# Side-chain swaps in an antibody Fv modelled against an IrrE N-terminal-like domain-containing protein

The target was an IrrE N-terminal-like domain-containing protein from Bacillales: MPNEIKVGGMIYSVVEKEAVIIDDDRNHAGKCNYTECQIELLSSLNPLRKEQTFFHELTHAILYEAGYMYDEHDEDLVDRFAIVAHQVFKDNWSNDVAVDVTMTYGGEEVSRKVHVTGSRL

Starting Fv, with heavy and light chains each numbered sequentially: VH: QVQLVQSGAEVKKPGASVKVSCKASGYNLKEAATHWVRQAPGQGLEWMGETLKRLGFATYNEKFKGKATMTRDTSTSTAYMELSSLRSEDTAVYYCTISVGGKGSGTYWGQGTLVTVSS VL: DIVMTQTPLSLSVTPGQPASISCRSSQSIVDENGITFIEWYLQKPGQSPKLLIYKLSNRFSGVPDRFSGSGSGTGFTLKISRVEAEDVGVYYCFQGLRLPLTFGGGTKLEIK

Predicted complex (target, then binder):
Amino acid sequence: MPNEIKVGGMIYSVVEKEAVIIDDDRNHAGKCNYTECQIELLSSLNPLRKEQTFFHELTHAILYEAGYMYDEHDEDLVDRFAIVAHQVFKDNWSNDVAVDVTMTYGGEEVSRKVHVTGSRL
Amino acid sequence: QVQLVQSGAEVKKPGASVKVSCKASGYNLKEAATHWVRQAPGQGLEWMGETLKRLGFATYNEKFKGKATMTRDTSTSTAYMELSSLRSEDTAVYYCTISVGGKGSGTYWGQGTLVTVSS
Amino acid sequence: DIVMTQTPLSLSVTPGQPASISCRSSQSIVDENGITFIEWYLQKPGQSPKLLIYKLSNRFSGVPDRFSGSGSGTGFTLKISRVEAEDVGVYYCFQGLRLPLTFGGGTKLEIK
Repeated sequence: MPNEIKVGGMIYSVVEKEAVIIDDDRNHAGKCNYTECQIELLSSLNPLRKEQTFFHELTHAILYEAGYMYDEHDEDLVDRFAIVAHQVFKDNWSNDVAVDVTMTYGGEEVSRKVHVTGSRL
Repeated sequence: QVQLVQSGAEVKKPGASVKVSCKASGYNLKEAATHWVRQAPGQGLEWMGETLKRLGFATYNEKFKGKATMTRDTSTSTAYMELSSLRSEDTAVYYCTISVGGKGSGTYWGQGTLVTVSS
Repeated sequence: DIVMTQTPLSLSVTPGQPASISCRSSQSIVDENGITFIEWYLQKPGQSPKLLIYKLSNRFSGVPDRFSGSGSGTGFTLKISRVEAEDVGVYYCFQGLRLPLTFGGGTKLEIK
């Protein structure tokens, strides 16, 4: 997961926590804190579930920065949107997060892409 | 009235699997975390894991990873826990319990399901 | 894992007298907002556990006011101001903050 993500001109930090608490209730996989500009993810989730949770909370952040108040966020819509948005990024842009690395081998200059999954998100 | 009704007692041989069900009424299971707790005969309570609110992702006590699988079906208001590769030390009463409104982890409890594993 | 240590292992109380059960956590169970995630459960003979106290001192619905919870840091206490016959059973403390969630070993309360 990235350690930060830019959303509509704001920078959201992305942190993993042993407990994610909303309204004094720890039973949550993730949290989007709009005041602190922070996305929290439950550290005990397996990696794929952590990615799914990240896109869920990112969807909340996008909606908020687009001008929707937090109580206007339909959780079923957010769930469905985030699932497909996650697939869209993995199918189309995970390989496009690449850094060109040039090295010399055998007297020839060789360039290749190094893929960095999720770093640009 | 929130009520959790669990499936009946089971007797299994070592190596088998068992799936315990927990049907909730009086509360939307999607809005609760469901926890599973075991109690071996004559012993105390041990937390096994949970399914979280809304998306229902499971988190496990590391001791039970690979042994227990916790799922739920919100359309039938039923939570499930499956235990695989049963051994005699898995003999215990298994409780489901739900966390409601931030009022503790076990706000309401099922009646318990005795699983006996013997050769 | 956070170890929850209960004392005593058992106690025998004359009806109408007070009782006190202690629980110590091996680590802090206080979140960043100052909420202490200590819970107390009673398991009466032959029954499922039932919630008594959550978040340090909040009585669950239907729990008599003779039950109270308190504590600070890593030390917690459940008090029963006047023990009644219906209070017989095993009491468990529980931390509900850090995975894996953990119970204390239990304290058996009996009536003399």

All structures were predicted, and all outcomes came from comparing those predictions, not from measurement.

Step 1. Light Arg98→Thr replaced a residue that only grazed target Glu18. Computed binding was essentially unchanged, and the starting design remained the reference, the best design so far. Threonine also grazed Glu18, suggesting that the arginine's charge had contributed little.

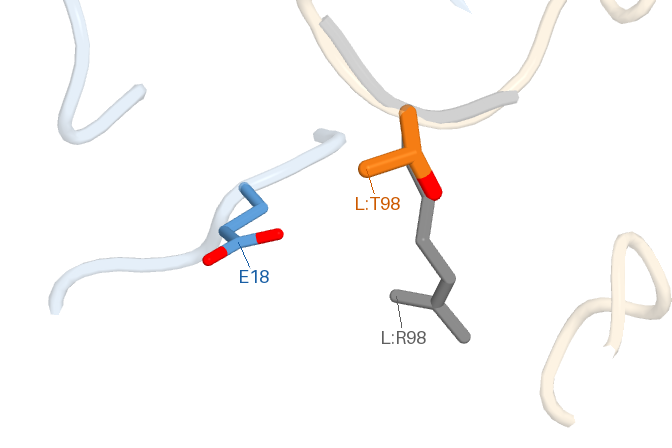
Light Arg98→Thr beside target Glu18, with the old side chain gray, the new one orange and the target blue. The close-ups each come from a single predicted structure, whose polar contacts are dashed; a bond that most other predictions lack is treated as absent in the text.

Step 2. Light Leu97→Lys put a charge where leucine had brushed target Ala19, Ile21 and Arg26. Predicted binding was weaker, and the swap was dropped. The variant could not be placed reliably, so contacts offered no explanation.

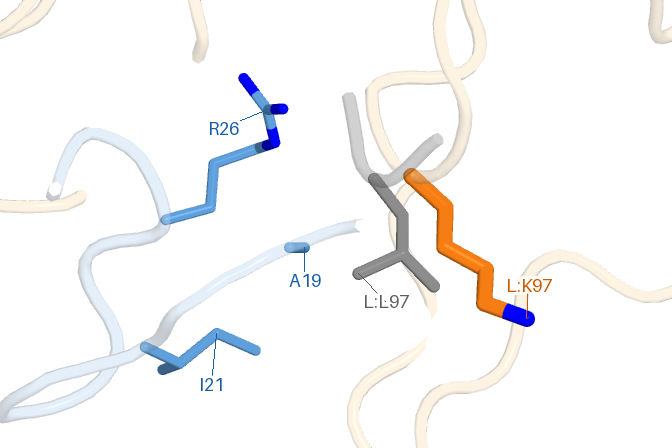
Light Leu97→Lys with target Ala19, Ile21 and Arg26.

Step 3. Heavy Ala33→Gly removed a methyl group that rested against target Asn27. Computed binding went up, and this design became the reference. Glycine scarcely met Asn27, while heavy Leu52 gained packing against target Leu42. The extra room may have let the neighbouring surfaces settle closer.

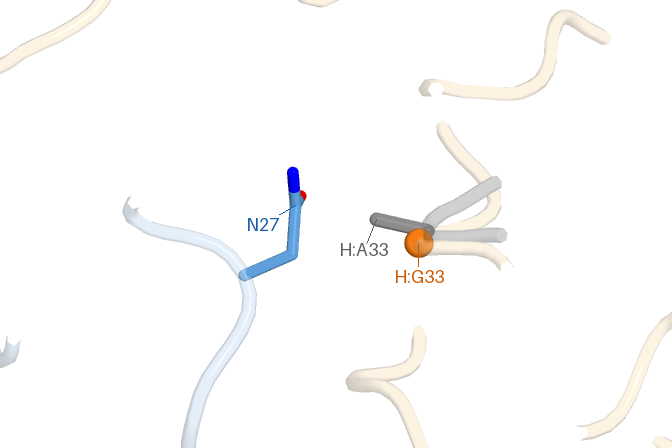
Heavy Ala33→Gly with target Asn27.

Step 4. Heavy Leu55→Gln introduced an amide where leucine lay against target Asp79. Predicted binding stayed level, and leucine was retained. Glutamine hydrogen-bonded to target His56 and Asp79, but heavy Arg54 lost its salt bridge to Asp79, possibly cancelling the gain.

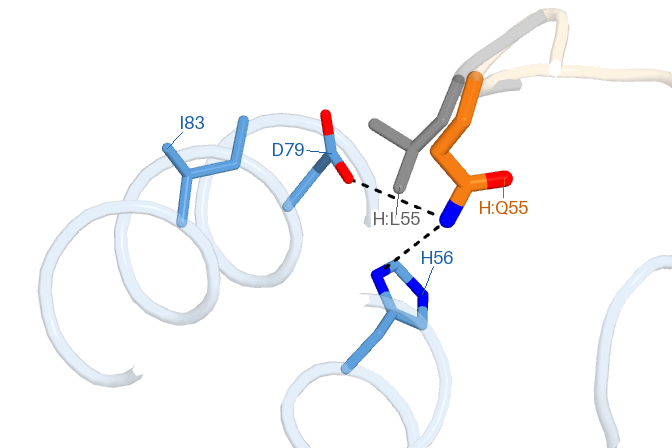
Heavy Leu55→Gln with target His56, Asp79 and Ile83.

Step 5. Heavy Arg54→Lys exchanged a residue that leaned on target Glu75 and formed a salt bridge with target Asp79. The variant was predicted to bind about equally well, and the reference stood. Lysine only skimmed Glu75, so a positive charge near these acids may have been sufficient.

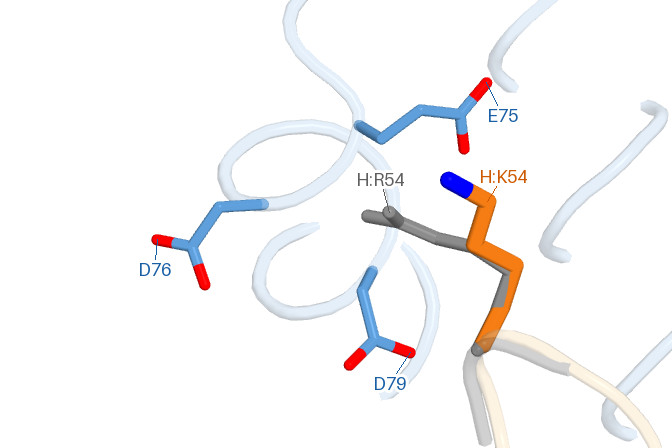
Heavy Arg54→Lys with target Glu75, Asp76 and Asp79.

Step 6. Heavy Leu52→Phe enlarged a side chain nestled against target Asn27, His28, Ala29 and Leu42. The swap was predicted to strengthen binding and was kept. The ring met the same residues, probably filling the space more fully. Heavy Arg54 traded its salt bridge with target Asp79 for bridges to Glu57 and Glu75 and a hydrogen bond to the Gly30 backbone. Packing was lost between heavy Leu55 and target Asp79, and between light Asp31 and target Ile21.

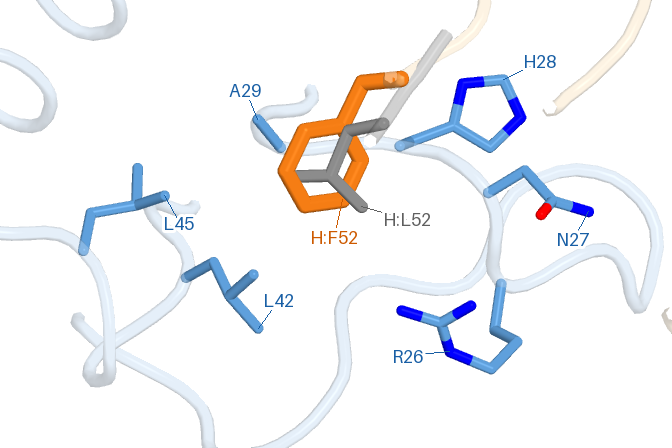
Heavy Leu52→Phe with target Asn27, His28, Ala29 and Leu42.

Step 7. Heavy Phe57→Leu removed a ring that lay across target Ala29, Leu45, Arg49 and Gln52. Computed binding went down sharply, so phenylalanine stayed. Leucine held Leu45 and Arg49 but not Ala29 or Gln52, suggesting that this patch needed breadth as well as hydrophobicity.

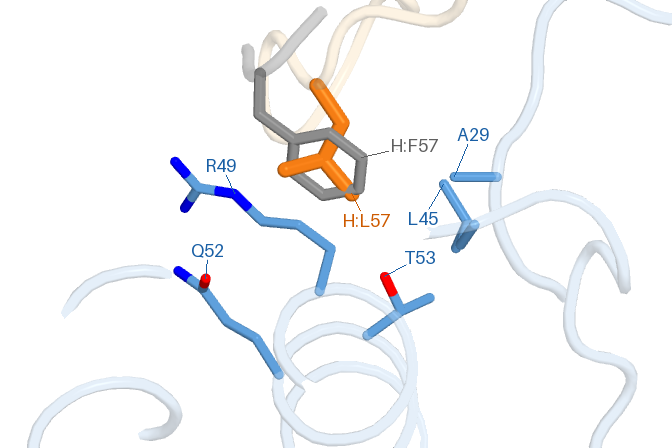
Heavy Phe57→Leu with target Ala29, Leu45, Arg49 and Gln52.

Step 8. Heavy Phe52→Gly deleted the side chain contacting target Asn27, His28, Ala29 and Leu42. The variant was predicted to bind far worse and was discarded. Its modelled position was uncertain, although lost packing and a more flexible loop were plausible causes.

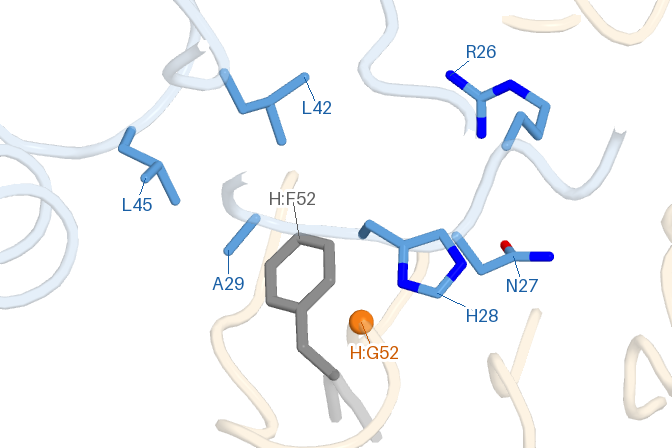
Heavy Phe52→Gly with target Asn27, His28, Ala29 and Leu42.

Step 9. Heavy Arg54→Leu replaced the residue that paired with target Glu57 and Glu75 and hydrogen-bonded to the target Gly30 backbone. Predicted binding was weaker, and arginine was retained. Leucine made only glancing contact with Glu75. Since lysine had been tolerated, albeit in an earlier reference, the missing positive charge was the likely cause.

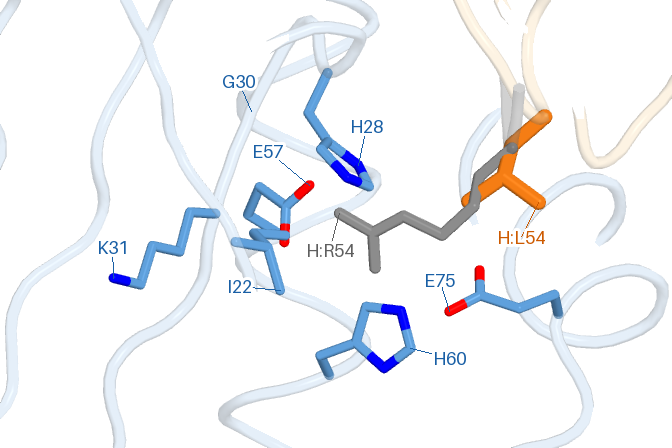
Heavy Arg54→Leu with target Gly30, Glu57 and Glu75.

Step 10. Heavy Glu50→Asp shortened the acid that formed a salt bridge with target Arg26. Computed binding went down steeply, leaving the reference unchanged. Aspartate hydrogen-bonded to target Asn27 but made no bridge, presumably because it lacked the reach.

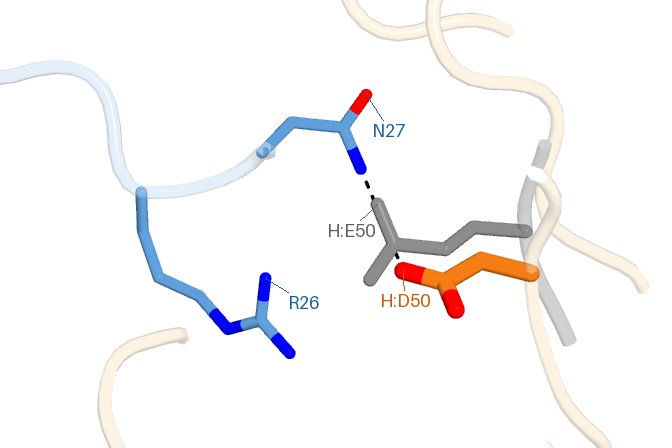
Heavy Glu50→Asp with target Arg26 and Asn27.

Step 11. Light Asn33→Gln lengthened an amide in marginal contact with target Asp24. This was predicted to weaken binding and was not adopted. Glutamine found no consistent partner, and light Glu32 no longer sat near the like-charged target Glu40. Neither change clearly explained the loss.

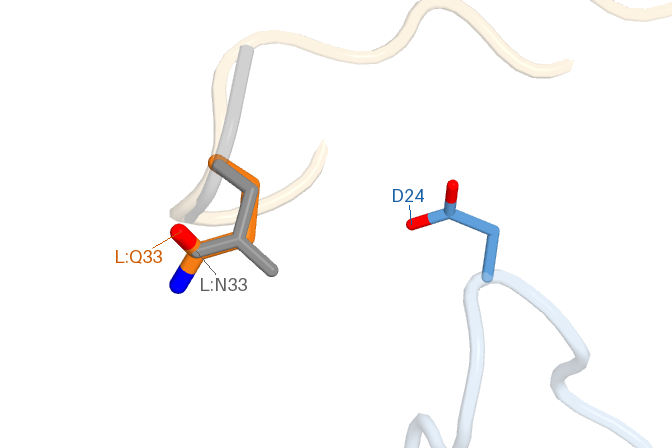
Light Asn33→Gln with target Asp24.

Step 12. Heavy Gly102→Asp added a side chain where glycine had brushed target Asp24 and Asp25. Predicted binding was stronger, and the variant became the reference. Aspartate packed against Asp24 despite their shared charge. Heavy Lys53 gained a hydrogen bond to the target Asn27 backbone but lost packing with target His28, and heavy Arg54 bonded to target His60. A backbone hydrogen bond to target Arg26 passed from light Leu97 to light Gly96. The added contacts may have outweighed the repulsion.

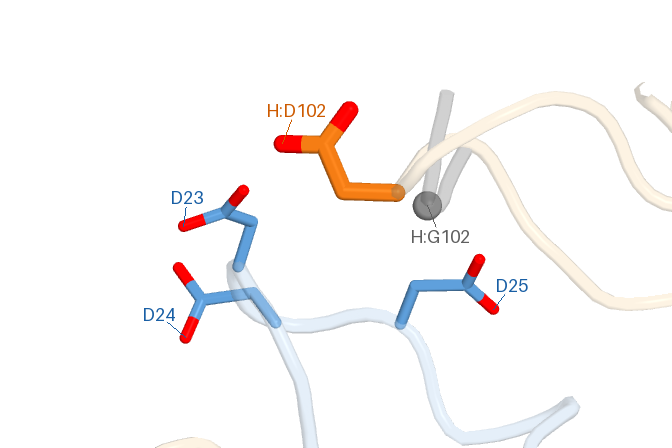
Heavy Gly102→Asp with target Asp23, Asp24 and Asp25.

Step 13. Heavy Phe52→Ser substituted a small polar residue for the ring against target Asn27, His28, Ala29 and Leu42. Predicted binding was much weaker, and the swap was rejected. Serine lost Leu42 and only grazed the others, while the hydrogen bonds around Asn27 were rearranged. Together with glycine and leucine, it pointed to a need for hydrophobic bulk.

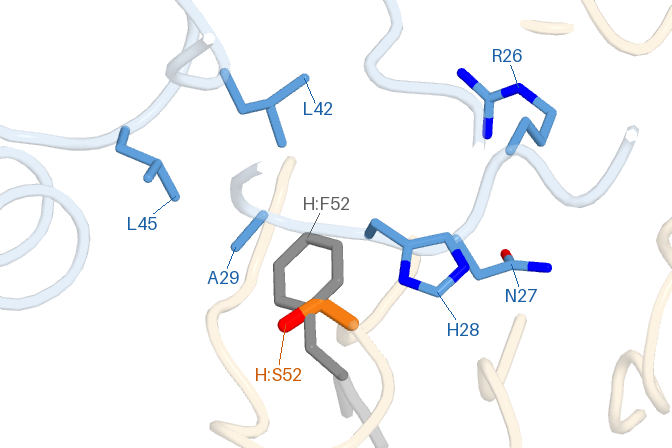
Heavy Phe52→Ser with target Asn27, His28, Ala29 and Leu42.

Step 14. Light Asp31→Asn neutralised a residue that, in this reference, rested on target Ile21 near the like-charged target Asp24. The variant was predicted to bind much worse, so aspartate stayed. Asparagine kept the Ile21 contact, but hydrogen bonds from heavy Lys53 to the target Asn27 backbone and from heavy Arg54 to target His60 disappeared. The local contacts did not explain so large a loss.

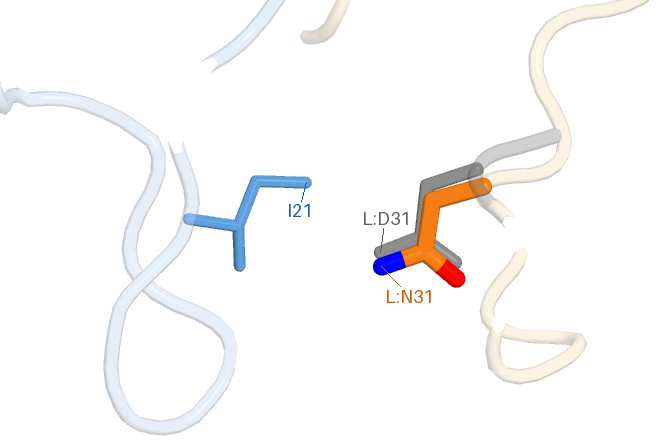
Light Asp31→Asn with target Ile21.

Step 15. Heavy Leu55→Gln was tried again, with leucine now lying against target Thr53 and His56. Computed binding went up, and glutamine was carried forward. It packed against target His56 and Asp79, while heavy Arg54 moved a hydrogen bond from target His60 to His28. The swaps adopted since step 4 may have repositioned the loop so that an amide better suited this polar patch.

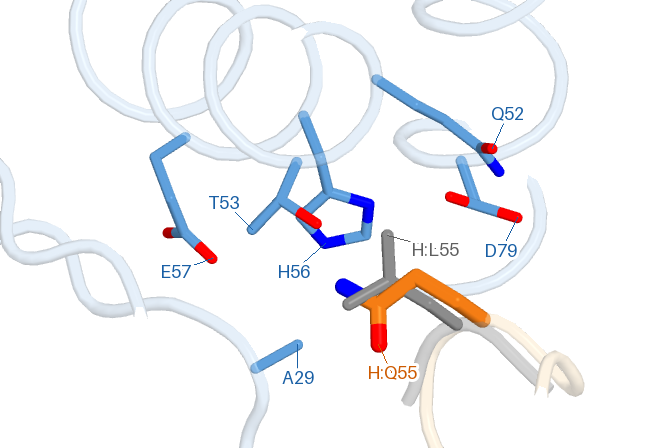
Heavy Leu55→Gln with target Thr53, His56 and Asp79.

Step 16. Heavy Glu50→Thr replaced the acid that paired with target Arg26 and by now also hydrogen-bonded to target Asn27. The swap was predicted to weaken binding greatly and was dropped. Threonine hardly reached Asn27, and heavy Thr51 and Lys53 lost hydrogen bonds to that residue, although heavy His35 gained one. As with aspartate, losing the Arg26 salt bridge was the likely cause.

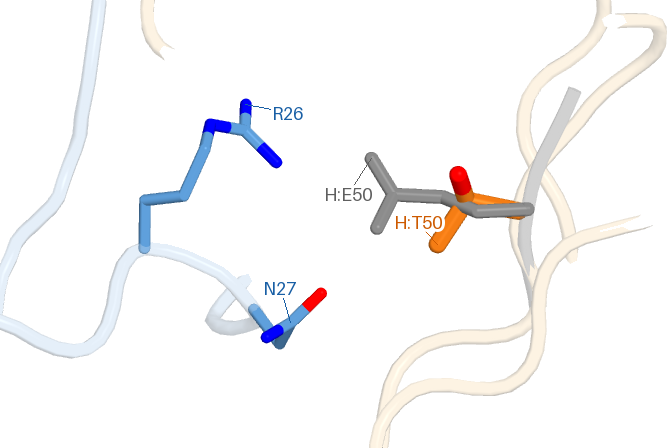
Heavy Glu50→Thr with target Arg26 and Asn27.

Step 17. Heavy Asp102→Glu extended the acid resting against target Asp24. Computed binding held roughly steady, and aspartate remained. Glutamate made the same contact, suggesting that either length fitted. Heavy Arg54 gained hydrogen bonds to target His56 and His60, while light Ile35 lost its packing against target Asp24.

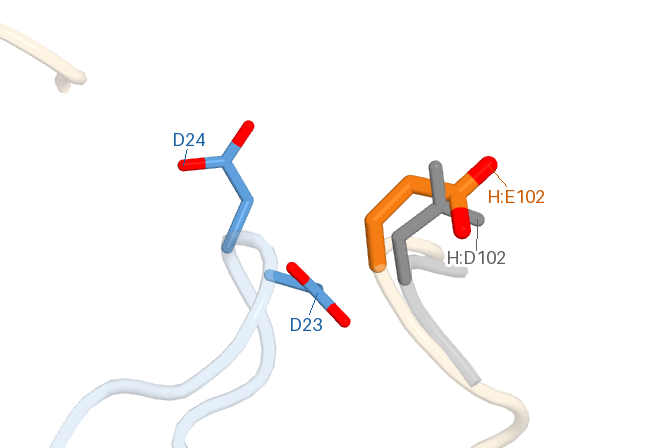
Heavy Asp102→Glu with target Asp23 and Asp24.

The best design overall came from step 15 and carried heavy Ala33→Gly, Leu52→Phe, Leu55→Gln and Gly102→Asp, with the light chain unchanged. It was predicted to bind far better than the starting Fv, and its interface was modelled with confidence.

Final Fv: VH: QVQLVQSGAEVKKPGASVKVSCKASGYNLKEAGTHWVRQAPGQGLEWMGETFKRQGFATYNEKFKGKATMTRDTSTSTAYMELSSLRSEDTAVYYCTISVGDKGSGTYWGQGTLVTVSS VL: DIVMTQTPLSLSVTPGQPASISCRSSQSIVDENGITFIEWYLQKPGQSPKLLIYKLSNRFSGVPDRFSGSGSGTGFTLKISRVEAEDVGVYYCFQGLRLPLTFGGGTKLEIK

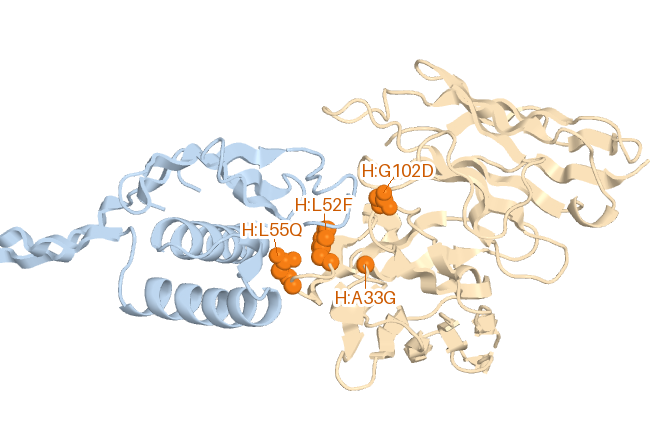
The final complex, with the target pale blue, the Fv pale orange and side chains that differ from the start as orange spheres.

The predictions favoured an interface centred on the second heavy-chain binding loop. They called for aromatic rings at heavy 52, against target Asn27, His28, Ala29 and Leu42, and at heavy 57, against target Ala29, Leu45, Arg49 and Gln52. They also favoured glutamate at heavy 50, long enough to reach target Arg26, and a positive side chain at heavy 54 near target Glu57 and Glu75. Around this core, they preferred glycine to alanine at heavy 33, either acid to glycine at heavy 102, and glutamine at heavy 55 once the other swaps were present.

The changes to avoid, judged by predicted binding, were above all smaller side chains at heavy 50, 52 or 57 and asparagine at light 31, even though aspartate there sat near a target acid. Leucine at heavy 54, lysine at light 97 and glutamine at light 33 were also disfavoured, though less severely.